The target is a bacterial ChrR cupin-like domain-containing protein. Its binding site is made mostly of loops, rich in proline and glycine, with a few strand residues alongside. All structures and binding outcomes described here come from computation, and none has been measured.

Target sequence: MTKPHKEFISLDMNEGWASPPGYPSSIQQKILASDIDEERKTGSRTRLLRFDPGAFTTAPFVHDHWEEVYLVSGDLTVGNDENGNGGEAFGAPTYACRPPAVYHGPFKSNEGCVLYEIHYYEDSVSKP

Starting minibinder, 63 residues long: RVLTPEERAILAQAEAYVKAGDLRASVRYVFDHIADDDDFQAVIFVLYRRNRPLFERMYRENR

The predicted pose of the binder on its target:
């Protein structure tokens, strides 16, 4: 499956949100474009990730694709404990680029935030 | 969750990469040898917990 061709479109920020697997309902994603296949390790995904005010995760994440993250609005704390306390806080704009197989998080947002994220596999001969 | 003997062997090899100083290779080894998401999470969590200061240092050094 390939990503659809989309020219400039207005985004409806009230629609199309769902929590990714393993995330609380207070953290939701909106997929903008995706042809990612995690079993085949191919493709890419562009998404928005939204934290409600006070939302946090409790464990670090790791995946075997690249991830680029841009904090569009609000705040993001990295390294909180299981109760959402502590960590290092960042405000918009902030950017991270992380290679595959690097632990990151957990994450919290005090005021709520929106992240723009790109996930991709580097070894992208997309057919066997 | 109690790891199976096979999962413990995978973890031991991953920790050999940690001892050699290649933290990303340790994680990649688990990815390469465990396909089931739940089994993967069980092993990767133990790898992280046992070596947490090293993984946290890696974050800080690239911050």
């Amino acid at each position: 499956m390939t990503k659809p061709h989309k020219e400039f479109i207005s985004l409806d920020m009230n629609e199309g949100w769902a929590s990714p697997p393993g995330y609380p309902s207070s953290i939701q994603q909106k997929i903008l474009a995706s042809d990612i296949d995690e079993e085949r390790k191919t493709g890419s995904r562009t998404r928005l990730l939204r934290f409600d005010p006070g939302a946090f995760t409790t464990a670090p994440f790791v995946h075997d694709h690249w991830e680029e993250v841009y904090l569009v609005s609000g705040d993001l704390t990295v390294g909180n404990d299981e109760n959402g306390n502590g960590g290092e806080a960042f405000g918009a704009p902030t950017y991270a680029c992380r290679p595959p197989a690097v632990y990151h998080g957990p994450f919290k947002s005090n005021e709520g935030c929106v992240l723009y994220e790109i996930h991709y596999y580097e070894d992208s001969v997309s057919k066997p | 969750r109690v790891l199976t003997p096979e999962e413990r062997a995978i973890l031991a090899q991953a920790e050999a990469y940690v001892k050699a100083g290649d933290l990303r290779a340790s994680v990649r080894y688990v990815f390469d040898h465990i396909a089931d998401d739940d089994d993967f999470q069980a092993v990767i969590f133990v790898l992280y917990r046992r070596n947490r200061p090293l993984f946290e240092r890696m974050y800080r050094e690239n911050r």

The binder meets the site mainly through its second and third helices. Each mutant is compared with the working design, meaning the best one so far, which at first is the starting sequence.

What happens when the binder takes Arg28→Trp and Phe55→Ile together? The mutant ranks lower. Arg28 in helix 2 only grazes target Pro100 and Ala101, while Phe55 in helix 3 rests against target Tyr103. Losing that aromatic pairing may hurt, but the mutant cannot be placed reliably, and neither swap can be singled out.

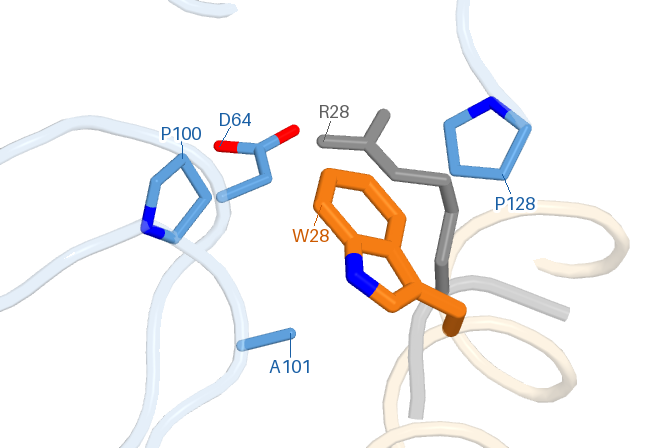
Binder Arg28→Trp near target Asp64, Pro100 and Ala101, with the old side chain gray, the new one orange and target residues blue. Each close-up shows one of several predicted models, with close polar atoms joined by dashes; a bond that most other predictions lack is treated as absent in the text.

How about Arg24→Met with Arg63→Glu? Predicted affinity is lower. Binder Arg24 lies along target Pro99, Ala101 and Val102 and hydrogen-bonds to the Pro100 backbone, while the binder's terminal Arg63 forms a salt bridge with target Glu88. The new pose is uncertain, though methionine cannot donate that bond and glutamate would face a like charge.

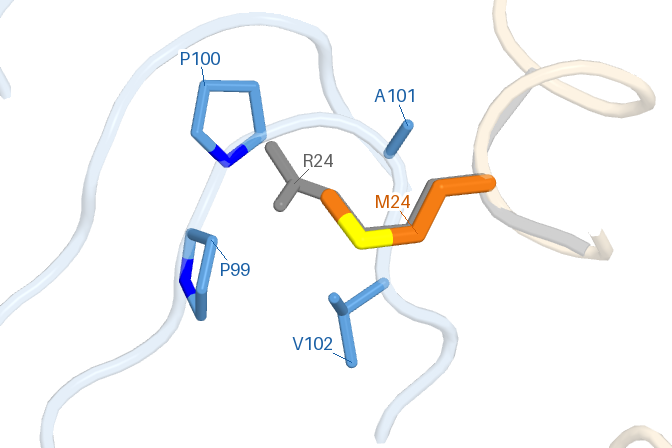
Binder Arg24→Met beside target Pro99 through Val102.

What do Phe31→Leu and Tyr59→Glu do as a pair? They rank lower, with no dependable pose. Binder Phe31 covers target Val62, His63 and Asp64, and binder Tyr59 leans on target Val78. Giving up both rings plausibly costs nonpolar contact.

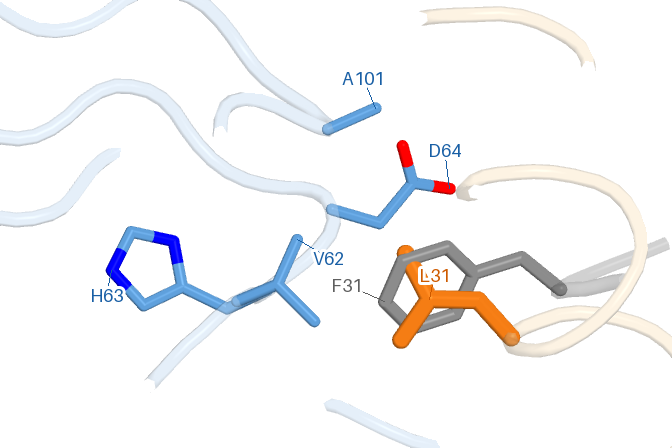
Binder Phe31→Leu with target Val62, His63, Asp64 and Ala101.

Does Asp37→Phe change anything? It lowers predicted affinity. Asp37, early in helix 3, has no lasting contact with the target, and the mutant's placement is unclear, so the contacts offer no explanation.

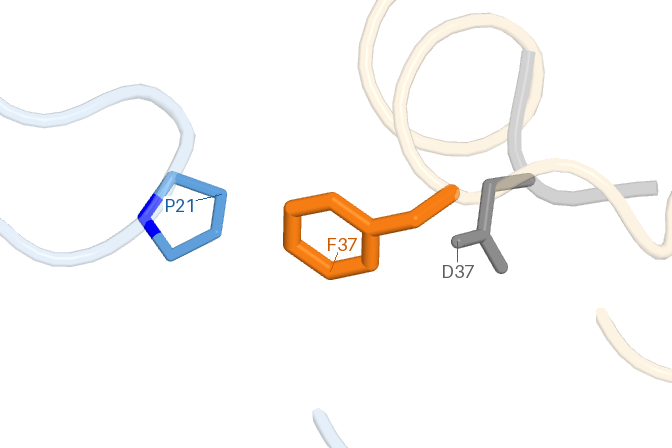
Binder Asp37→Phe near target Pro21.

What comes of Tyr48→Phe? This mutant also ranks lower. Binder Tyr48 sits against target Pro60 and Tyr103. The swap removes only a hydroxyl, which suggests that group matters, although there is no trustworthy pose to show how.

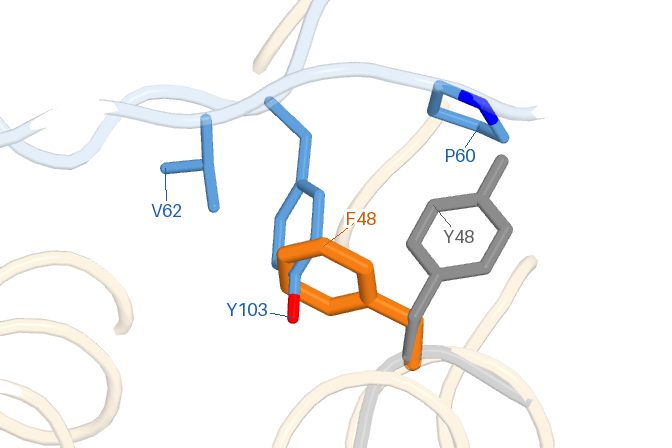
Binder Tyr48→Phe, overlaid on the earlier design's pose, with target Pro60, Val62 and Tyr103.

How does Phe31→Trp fare? Predicted affinity drops, so the starting sequence remains the working design. Tryptophan may be too bulky for the spot phenylalanine occupies on the target's Val62 to Asp64 stretch, but the modelled complex is too uncertain to confirm it.

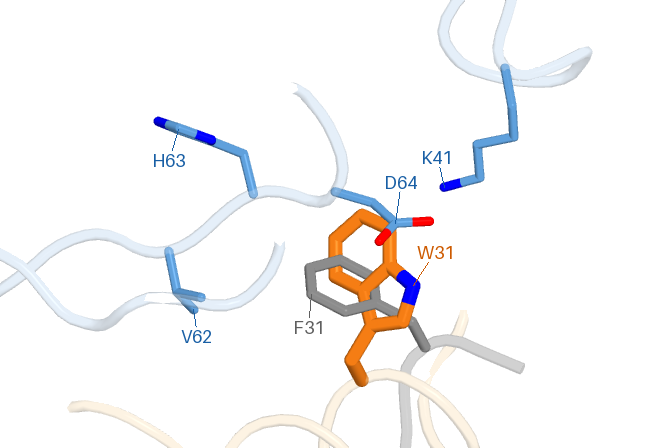
Binder Phe31→Trp with target Lys41, Val62, His63 and Asp64.

And Val27→Gly? It ranks far higher and becomes the working design. Valine in helix 2 presses on target Ala101 and Tyr103, whereas glycine only brushes these and target Val62. The pose shifts: binder Leu23 now meets target Tyr103, and binder Ser26 hydrogen-bonds to that tyrosine through both backbone and side chain.

In exchange, binder Arg24 loses its bond to target Pro100, and target Tyr103 loses a backbone bond from binder Ile44 and its contact with binder Tyr48. Glycine usually destabilizes a helix, but here removing the side chain probably lets the helix settle more snugly against the target loop.

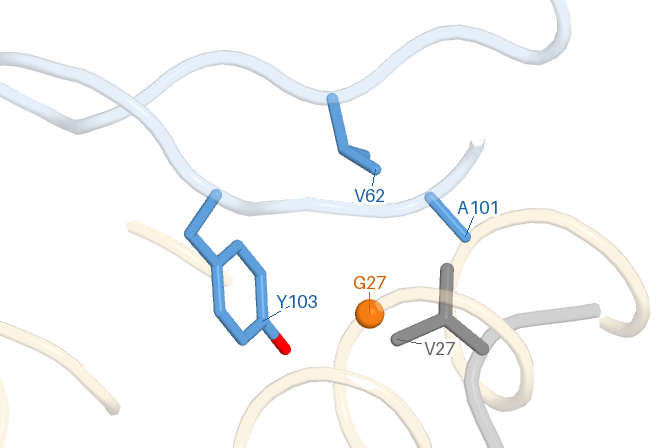
Binder Val27→Gly facing target Val62, Ala101 and Tyr103.

What do Phe31→Leu and Asp37→Phe do in this setting? Predicted affinity is higher, and both are carried forward. Binder Leu31 keeps the contacts with target Val62, His63 and Asp64 and adds Ala101. Binder Phe37 reaches target Pro21 and Gly22, a surface suited to a flat ring, where aspartate had no steady partner. Each swap appeared earlier in a lower-ranking mutant, so the shifted pose may be what suits them, though their shares cannot be separated.

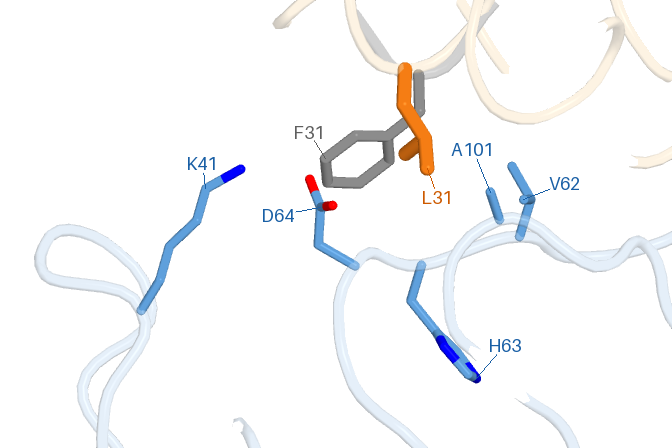
Binder Phe31→Leu among target Lys41, Val62, His63, Asp64 and Ala101.

Where does Phe40→Arg land? It ranks higher and joins the working design. Either side chain at this helix 3 position merely skims target Val62, and binder Gln41 loses its contact with target Phe61. The contacts do not account for the gain.

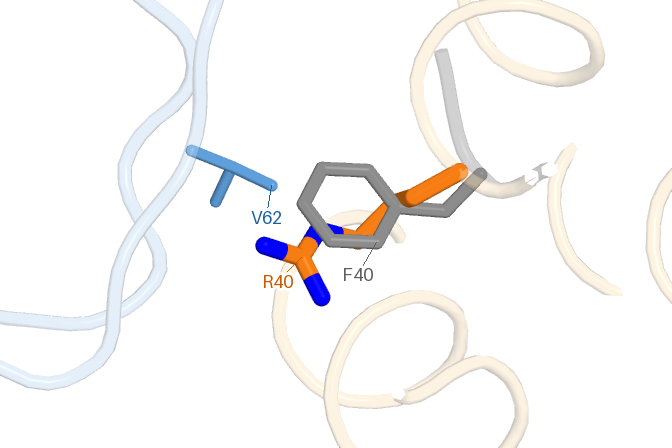
Binder Phe40→Arg next to target Val62.

What is the effect of Leu31→Val? The ranking is about the same, so leucine stays. Valine still touches target Val62, His63 and Asp64 but no longer reaches Ala101. Other changes may compensate: binder Phe37 meets target Tyr23, binder Arg40 settles on target Val62 and bonds to its backbone, and binder Arg28 is no longer close to the like charge of target Lys41.

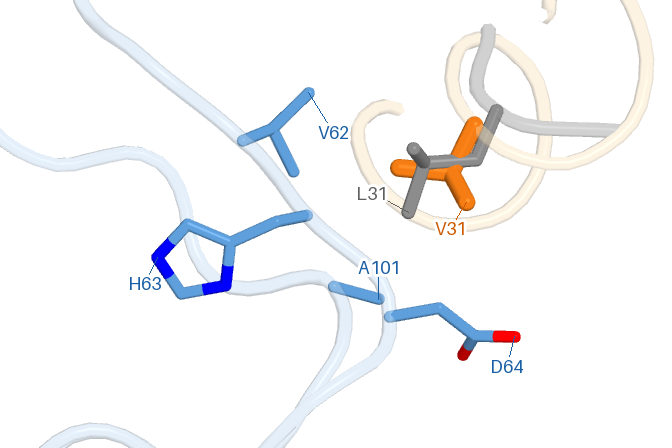
Binder Leu31→Val with target Val62, His63, Asp64 and Ala101.

How do Arg28→Lys and Phe45→Ser compare with the working design? Predicted affinity is essentially unchanged, and neither is kept. Lysine gives up arginine's salt bridge to target Asp64 and most of its contact with Ala101, but also avoids target Lys41. Serine in helix 3 just grazes target Ala59, where phenylalanine covered Thr58, Ala59 and Glu82. Binder Arg24 regains its bond to the target Pro100 backbone, so gains and losses may cancel.

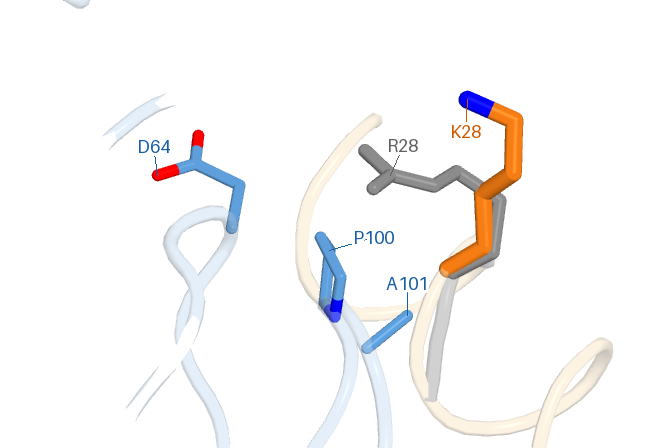
Binder Arg28→Lys near target Asp64, Pro100 and Ala101.

What about Ser26→Trp? The mutant ranks lower. Tryptophan in helix 2 lies against target Val62 and Tyr103 but lacks serine's hydrogen bonds to that tyrosine. Binder Arg24, Leu31 and Ile44 also lose contacts. New ones form, including from binder Phe55 and Tyr59 to target Tyr103, but apparently do not make up the difference.

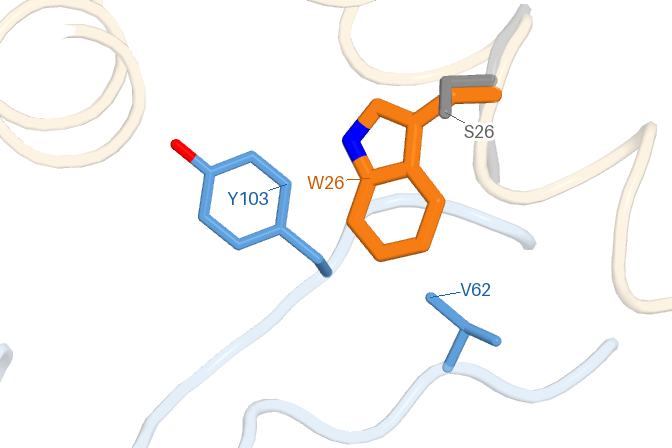
Binder Ser26→Trp beside target Val62 and Tyr103.

Does Arg40→Asn move the ranking? Hardly, and arginine is retained. Its faint touch on target Val62 disappears with asparagine, while binder Phe37 and Gln41 pick up target Pro21 and Phe61, respectively. The earlier gain at position 40 therefore seems not to require a positive charge, and may reflect a preference for a polar residue.

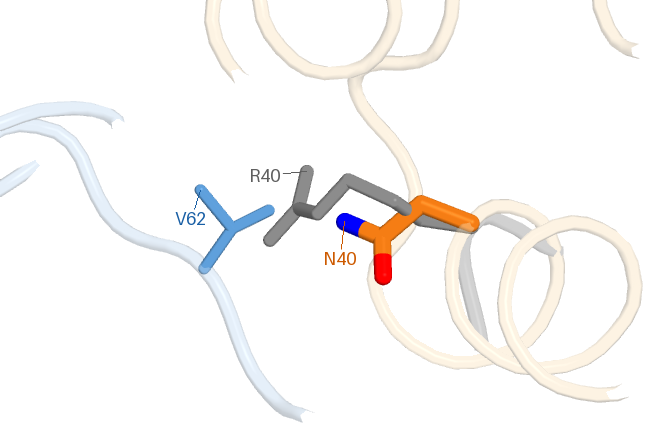
Binder Arg40→Asn next to target Val62.

What follows from Gly27→Ile? Predicted affinity is far lower. Isoleucine makes fuller contact than glycine, touching target Val62, Ala101, Val102 and Tyr103, yet binder Arg24 comes away from target Pro99, Ala101 and Val102. Like valine, this branched side chain probably acts as a wedge, gaining local contact at the expense of the helix's overall fit.

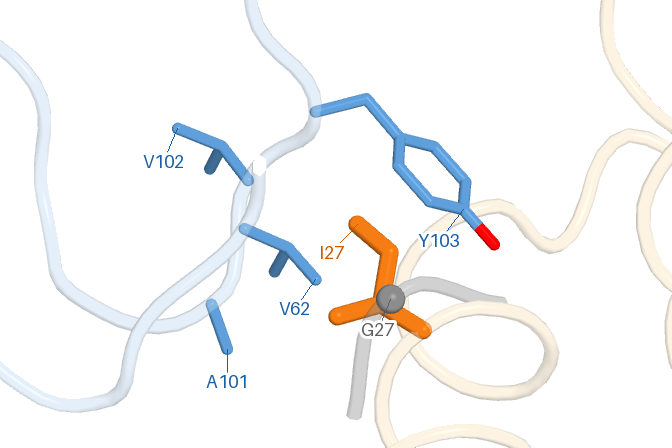
Binder Gly27→Ile facing target Val62, Ala101, Val102 and Tyr103.

How does Ile44→Lys turn out? It ranks about level with the working design, which keeps isoleucine. Ile44 in helix 3 rests on target Pro60 and Tyr103. Lysine preserves both contacts, presumably through its long hydrocarbon stem, while also reaching target Val62 and hydrogen-bonding to the Pro60 backbone. Binder Gln41 loses its own bond to that backbone, and other contacts come and go, so the exchange appears roughly even.

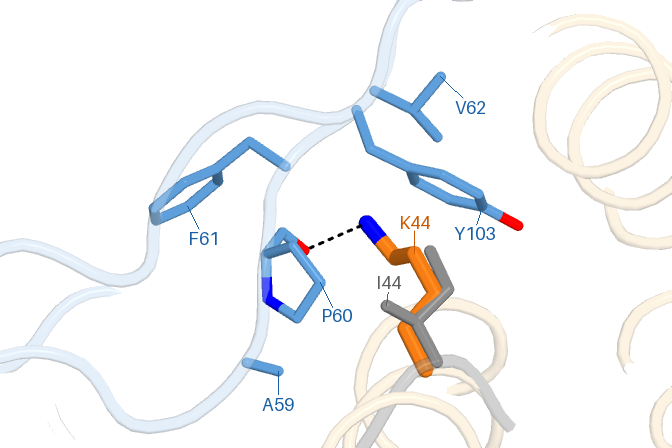
Binder Ile44→Lys with target Ala59, Pro60, Phe61, Val62 and Tyr103.

How does the pair Phe55→Val and Arg63→Trp do? It ranks lower. Valine loses phenylalanine's hold on target Pro60 and Tyr103, and tryptophan trades the salt bridge with target Glu88 for packing against Glu88 and Phe90. Binder Arg60 takes over the bridge and binder Tyr59 reaches target Tyr103, seemingly without full compensation. Either swap could be responsible.

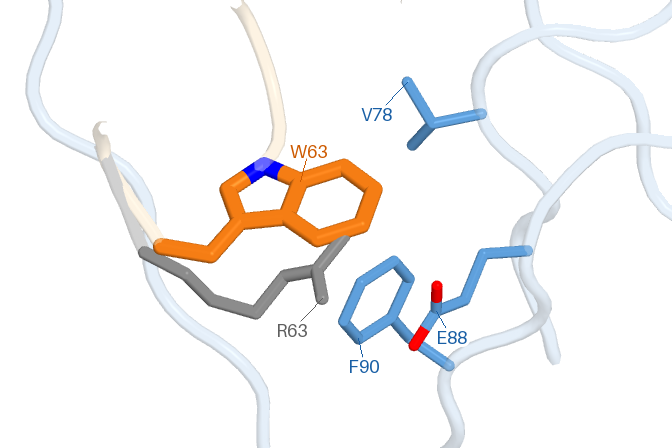
Binder Arg63→Trp near target Val78, Glu88 and Phe90.

The best design overall carries Val27→Gly, Phe31→Leu, Asp37→Phe and Phe40→Arg. It ranks far higher than the start, and its interface is predicted with confidence.

Final sequence: RVLTPEERAILAQAEAYVKAGDLRASGRYVLDHIADFDDRQAVIFVLYRRNRPLFERMYRENR

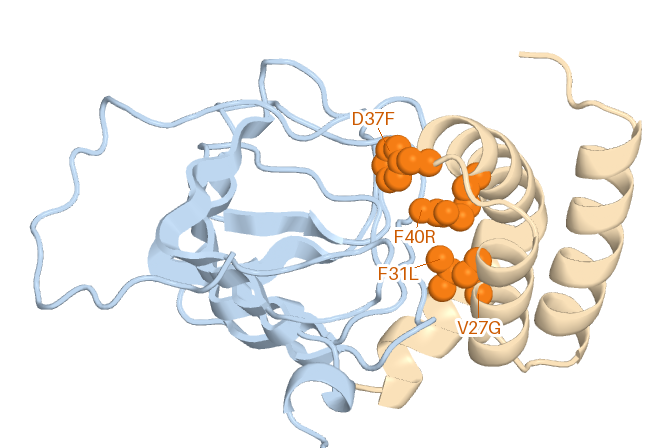
The whole final complex, with the target pale blue, the binder pale orange and the side chains that differ from the start as orange spheres.

The predictions favor a binder that surrounds target Tyr103. Binder Ser26 hydrogen-bonds to it, and the nonpolar side chains of Leu23, Ile44, Leu47, Phe55 and Met58 gather around it, with lysine also tolerated at 44. The strongest preference is for glycine at binder position 27. With that in place, the favored designs have leucine or valine at 31, phenylalanine at 37 and a polar residue at 40.

Further along the binder, Tyr48 and Tyr59 combine ring packing with hydrogen bonds to the target backbone, while Arg49 and Arg63 pair with target Glu82 and Glu88. The predictions argue against valine or isoleucine at 27, tryptophan at 26 and, at least in the starting design, tryptophan at 31 or loss of the Tyr48 hydroxyl. Binder Arg24, Phe55, Tyr59 and Arg63 also look worth keeping, although each is replaced only alongside another swap.